A nanobody interface with a bacterial RidA family protein

The starting design was a 126-residue nanobody modelled against a bacterial RidA family protein, which it contacted mainly through CDR3. No binder described here was made or assayed; all structures and binding effects are predictions. Residues are numbered sequentially along each chain, not by an antibody scheme.

Target: MARQNISSGGRFEPVFGYSRAVRVGNQVFVSGTTARDPHLDGTDAYQQAKAVLDIINAVLAEAGSSPAAVVRTVTYVTDIGDAELVAKAHSEVFGDVLPAATMVEVSGLMDPRMKVEIEAHAVEE

Starting nanobody: QVQLQESGGGLVQAGGSLRLSCAASERLRYAGVFGWFRQGPGKEREFAAAILRIGGITYYADSVKGRFTISRDNDKNTVYLQMNSLKPDDTAVYYCAAMFNPFYGNEDDEDDYDYWGQGTQVTVSS

Computed backbone of the complex, before any changes:
């Protein structure tokens, strides 16, 4: 079964044993993704989730997949009170796809400005 | 407001030493990489040294390797640059910088650093 490790170009990837995404046959696993500047300062969780999903969709395309193939998402928020904002962004992308989904609150993400992190798993037919 | 504050710059004779300090705010306590960059007169800002928070792995520009040592005191949230065997060409403003998420970044790419200090002047006289 063919395996493709997709890199974000970061020099520290081998230090941490990390890939942007991995494609194995008809499956794509996208690593946890957060917003980056300029989408961190003065943004709410909806705006950050939209930025996150834009990155995930670009990575899926690079892997030869698309949001239509996404079967699983896991969402991590720093404040569960943001759940509806994040769900709005999620629904705008996946409203016709309907992946199995989890949302949980965590005590923090890598940058204190980050409100949401999403990982995704796609299965191509 | 101020997330990184450099200190320890000054005037030093060629062959001398200086130790720069960079105090990081509590907001930056989990930043994945701290780096030092420098900008000499009429030059572009260039990479000097970096240290990863996890594992303490260090990186140096060829021009400073063997003379400069970067280190970190996690308890004080402070990063140091020990500069030995200083040369007039080391004259520059030295900037401390922090990168939160190293998974996407390179140590020597200033565009990957999220926060920057104001800089401290180092002048090496002949």

Binder residues V33 (CDR1), L52 and Y59 (CDR2), and M99, P102 and E107 (CDR3) gathered around F12, in a target loop. The neighbouring target residue R11 made a salt bridge with E107 and backbone hydrogen bonds with G105 and N106. Other CDR3 residues reached the target's R20, R36 and M110–P112. Each round modified the current lead, the best design up to that point.

Round 1 introduced L52→Y in CDR2 and Y104→W in CDR3, and the predicted verdict for binding was impairment. L52 had rested against target F12 and V15, while Y104 had lain against R20 and R36 and hydrogen-bonded to R20. The variant had no reliable modelled pose, so either enlargement could have been responsible. Both were discarded.

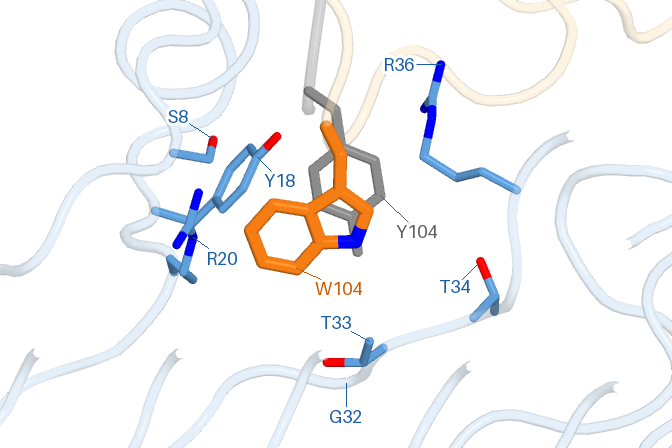
Y104→W near target Y18, R20 and R36, with the old side chain in gray, the new one in orange and target residues in blue. Each close-up shows one of several predicted models, with close polar atoms joined by dashes; the text follows the consensus of the predictions, so the two can differ.

With Y104→D in round 2, the binder was expected to bind the target more avidly. Aspartate gave up tyrosine's contact with target R36 but formed a salt bridge with R20 and hydrogen bonds with S8 and Y18. A short carboxylate apparently suited this polar site, despite the like charge of target E13 nearby. This variant became the current lead.

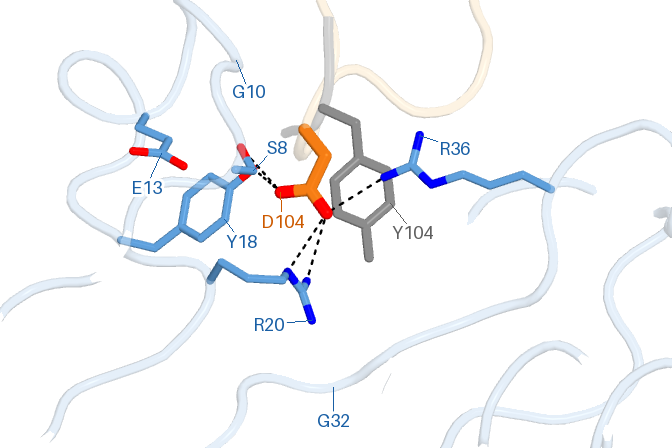
Y104→D with target S8, E13, Y18 and R20.

In round 3, the G105→I mutation in CDR3 compromised predicted affinity. Isoleucine kept the backbone hydrogen bond to target R11 and added contact with F12, but binder M99 lost touch with F12 and N106 no longer lay against R11. The branched side chain may have been too bulky, and it was not kept.

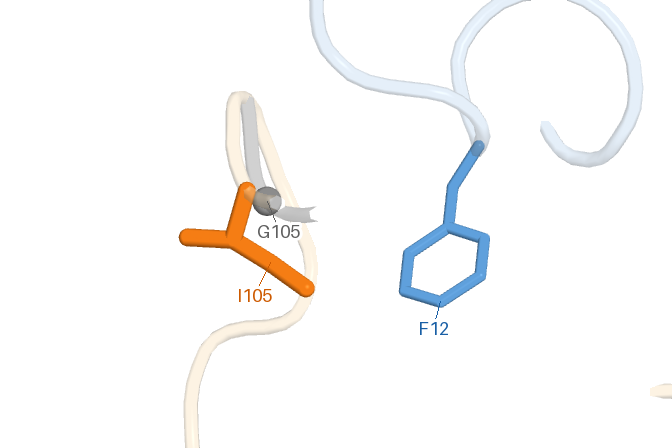
G105→I beside target F12.

Round 4 combined N101→R and E107→A in CDR3, and the computed verdict was severe impairment. N101 had contacted target M110 and M114, while E107 had paired with R11 and touched F12. No dependable pose emerged for the variant. Arginine may have been unwelcome near target R36, but the mutations could not be judged separately, and both were dropped.

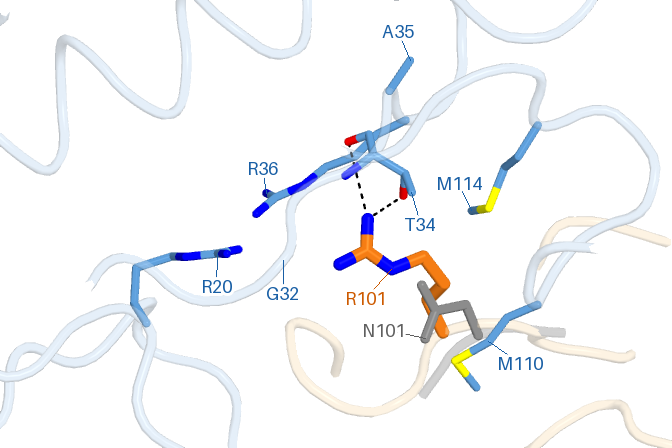
N101→R near target R36, M110 and M114.

With Y59→I in round 5, the binder was predicted to bind much less avidly. The CDR2 tyrosine had leaned on target F12, and the isoleucine variant could not be placed with confidence. A shorter aliphatic side chain probably could not replace a broad aromatic face there, so tyrosine stayed.

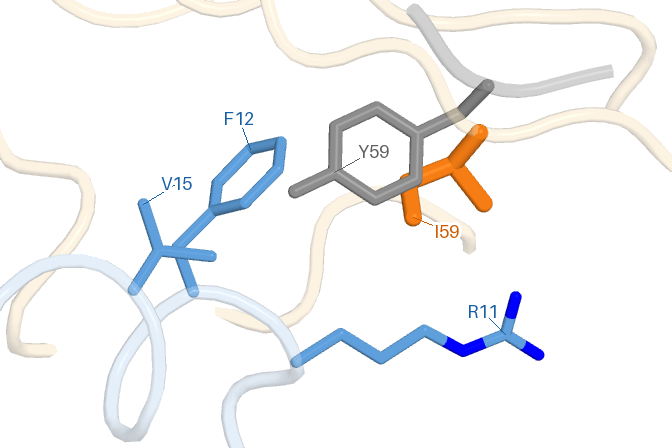
Y59→I near target R11, F12 and V15.

In round 6, the E107→P mutation essentially spared predicted affinity. Proline lost the salt bridge to target R11 but nestled against both R11 and F12, suggesting that nonpolar contact or a stiffer loop could compensate for the charge. The current lead was unchanged.

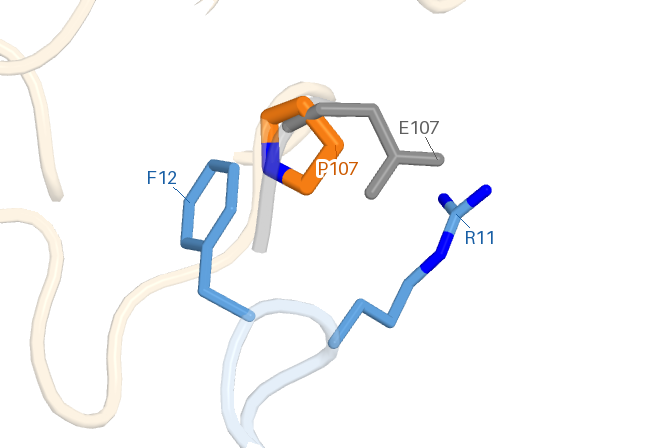
E107→P with target R11 and F12.

Round 7 introduced G105→A, and the predicted verdict was improvement. Alanine preserved the backbone hydrogen bond to target R11 and touched F12, while binder M99 and E107 lost contact with F12 and N106 stopped resting on R11. These changes resembled those with isoleucine, so contacts alone did not explain the opposite outcome. A methyl group may have fitted, and restrained the backbone, where a larger group crowded it. A105 was carried forward.

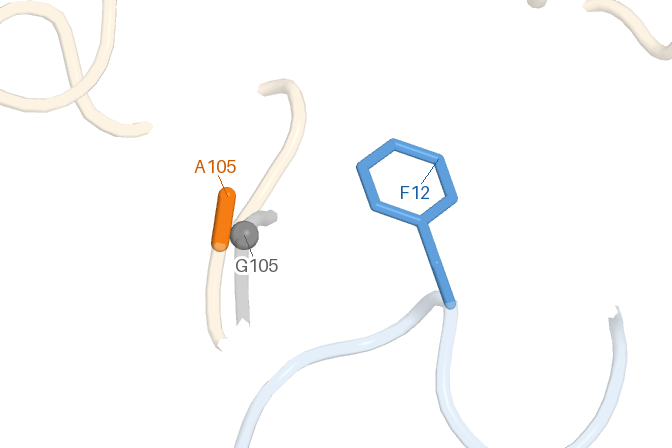
G105→A beside target F12.

With N101→D and F103→R in round 8, the binder was expected to bind more avidly. D101 kept asparagine's contacts with target M110 and M114 and added a salt bridge and backbone hydrogen bond with R36. R103 gave up phenylalanine's contacts with F16 and M110, stayed against Y18, and gained a backbone hydrogen bond with R36 and a salt bridge with E117, on a target strand. Binder N106 also engaged R11 more fully. Charge complementarity plausibly helped, although neither mutation could be credited alone. Both entered the current lead.

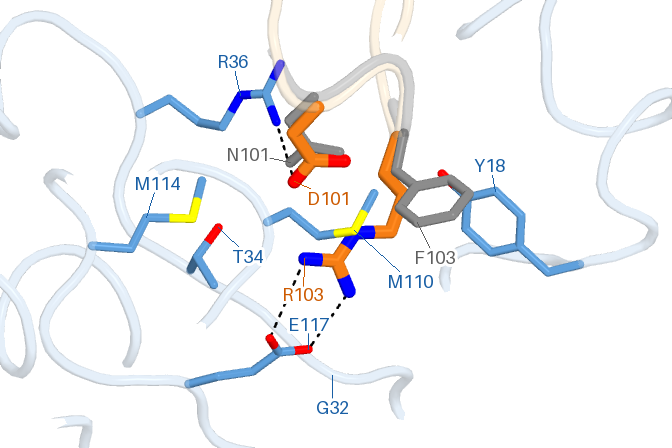
N101→D and F103→R with target Y18, R36, M110, M114 and E117.

In round 9, the Y59→W and D108→N mutations together left predicted affinity about the same. Tryptophan met target F12 as tyrosine had, consistent with a preference for an aromatic ring. In CDR3, N108 lost aspartate's salt bridge with R11 and made no lasting target contact, and binder I57 slipped off V15. Opposing effects could have cancelled, and neither mutation was adopted.

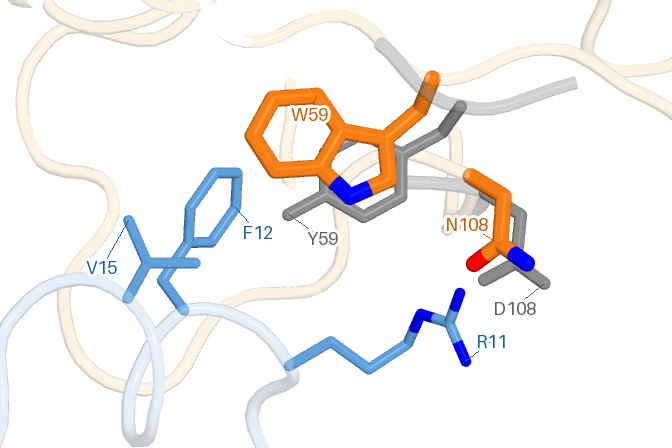
Y59→W and D108→N near target R11, F12 and V15.

Round 10 paired D101→S with N106→H, and the modelled verdict was impairment. Serine kept contact with target M110 but lost R36 and M114. Histidine bonded to the backbone of G9, abandoning asparagine's hydrogen bonds with R11, and binder D108 lost its salt bridge to R11. New contacts elsewhere, including one from binder R103 to the G32 backbone, apparently did not offset the weaker hold on the target's arginines. The pair was rejected without separating their effects.

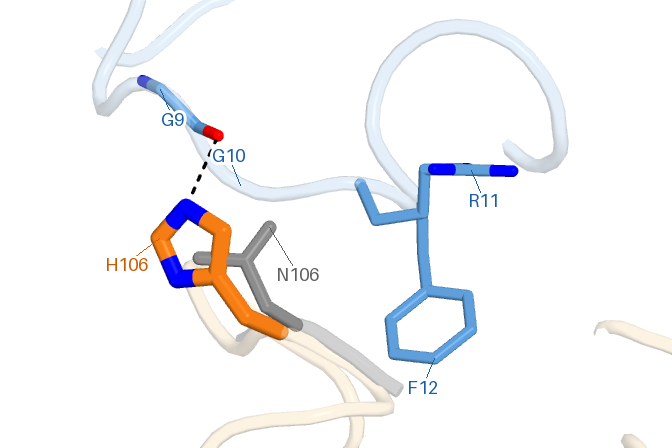
N106→H near target G9, G10, R11 and F12.

With F100→W in round 11, the binder was predicted to bind much as before. Either CDR3 ring lay against target D111 and P112, so the larger one found no new partner, while a hydrogen bond from binder N106 to R11 disappeared. Phenylalanine was retained.

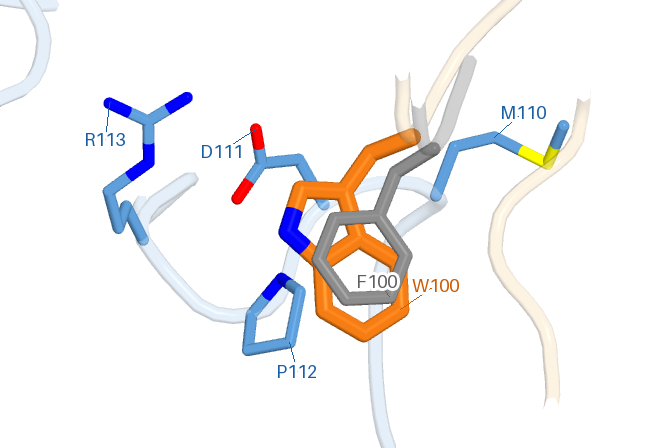
F100→W beside target D111 and P112.

In round 12, the V33→Y mutation in CDR1 severely compromised predicted affinity. Valine had sat against target F12, whereas tyrosine only grazed it. Binder A105 also lost F12, and N106 loosened its hold on R11. The large ring probably disrupted the close fit around F12, and valine remained.

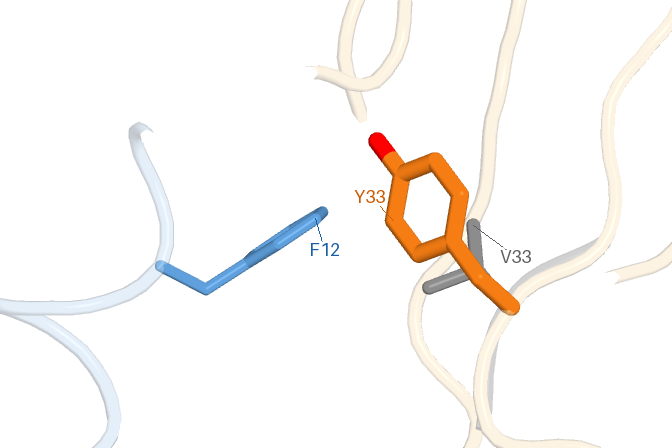
V33→Y beside target F12.

Round 13 introduced E107→P and D114→S in CDR3, and the predicted verdict was improvement. Proline again traded the salt bridge for close contact with target R11. D114 had paired with target R113 but lay near the acidic D37 and D111; serine removed that repulsion and hydrogen-bonded to D37 and R113. Since proline had been neutral in an earlier lead, serine was the likelier contributor, though it was not examined alone. Both were carried forward.

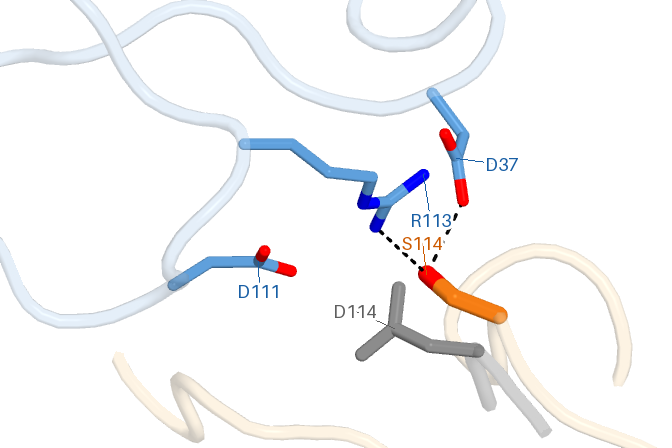
D114→S with target D37, D111 and R113.

With L52→F and P107→I in round 14, the binder was expected to bind far less avidly. Phenylalanine kept leucine's contacts with the target's helical V15 and F16 but lost F12, while isoleucine kept F12 but lost R11. Binder V33 and P102 also came away from F12, and the backbone hydrogen bond from A105 to R11 broke. Either mutation might have unsettled the arrangement around this loop, and neither was kept.

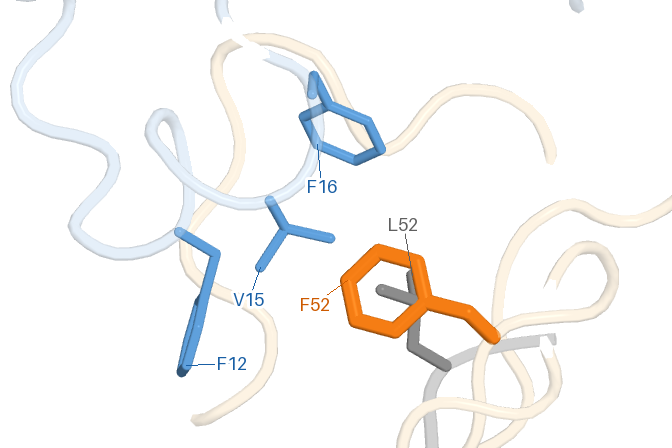
L52→F near target F12, V15 and F16.

In round 15, the P102→S mutation in CDR3 compromised predicted affinity. Serine touched target F12 and F16 just as proline had, so the contacts offered no explanation. Proline's rigidity or its nonpolar ring may have mattered beside these aromatic residues, and it was retained.

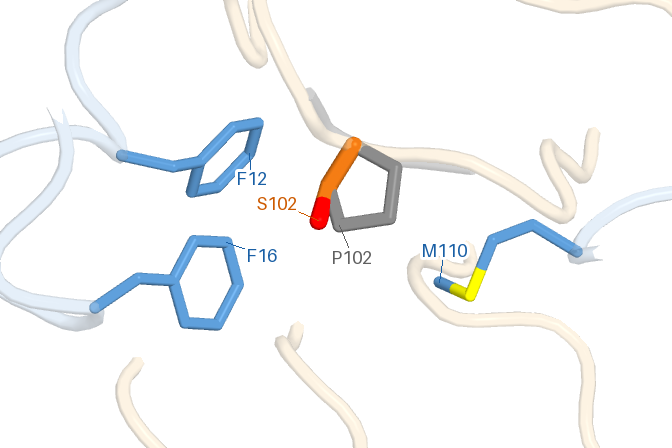
P102→S near target F12, F16 and M110.

Round 16 combined D104→S and S114→R, and the computed verdict was severe impairment. S104 hydrogen-bonded to target S8 and R20 but lost aspartate's salt bridge with R20 and its contacts with Y18. R114 replaced serine's hydrogen bonds with a salt bridge to target D41, while pressing against the positively charged R113. Both the lost ion pair and the new repulsion could have contributed, and both mutations were discarded.

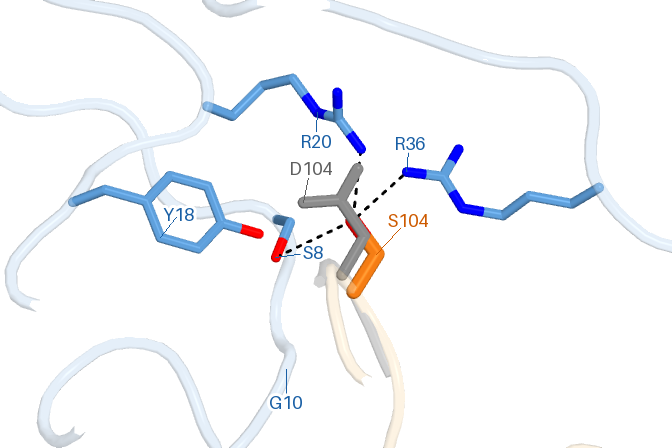
D104→S with target S8, Y18 and R20.

The best design overall was that of round 13, carrying N101→D, F103→R, Y104→D, G105→A, E107→P and D114→S. It had a confidently modelled interface and was predicted to bind far better than the starting nanobody.

Final nanobody: QVQLQESGGGLVQAGGSLRLSCAASERLRYAGVFGWFRQGPGKEREFAAAILRIGGITYYADSVKGRFTISRDNDKNTVYLQMNSLKPDDTAVYYCAAMFDPRDANPDDEDDYSYWGQGTQVTVSS

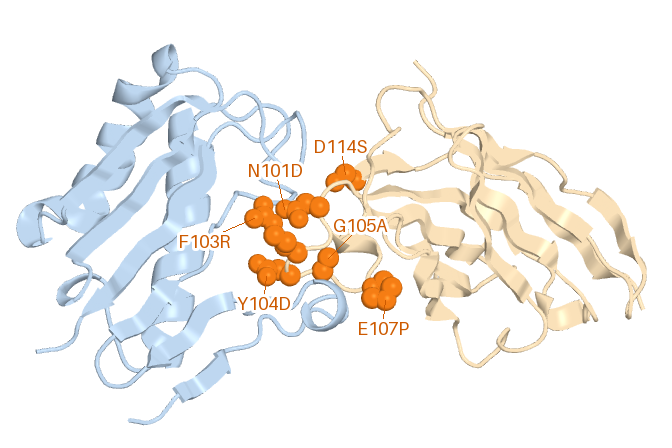
The whole final complex, with the target in pale blue, the binder in pale orange and side chains differing from the start as orange spheres.

The predictions favored a close, largely nonpolar enclosure of target F12, built from binder V33, L52, an aromatic residue at 59, P102 and a small alanine at 105. They also favored keeping the backbone hydrogen bonds from binder positions 105 and 106 to target R11, whereas the charge at 107 was dispensable when proline replaced it.

Around this core, the models favored side chains matched to the local charge, most clearly aspartate at binder position 104 facing target R20. Arginine at 103 facing E117, aspartate at 101 and a small, neutral hydrogen-bonding residue at 114 between D37 and R113 were supported only in paired mutations, and the salt bridge from D101 to R36 was absent from the final model. Enlarging the ring at 100 offered no predicted gain. The predictions argued against bulk at 33 or 105 and against losing the aromatic ring at 59 or the proline at 102. Less certainly, since these came with other mutations, they disfavored aromatic residues at 52 and arginine at 101 or 114.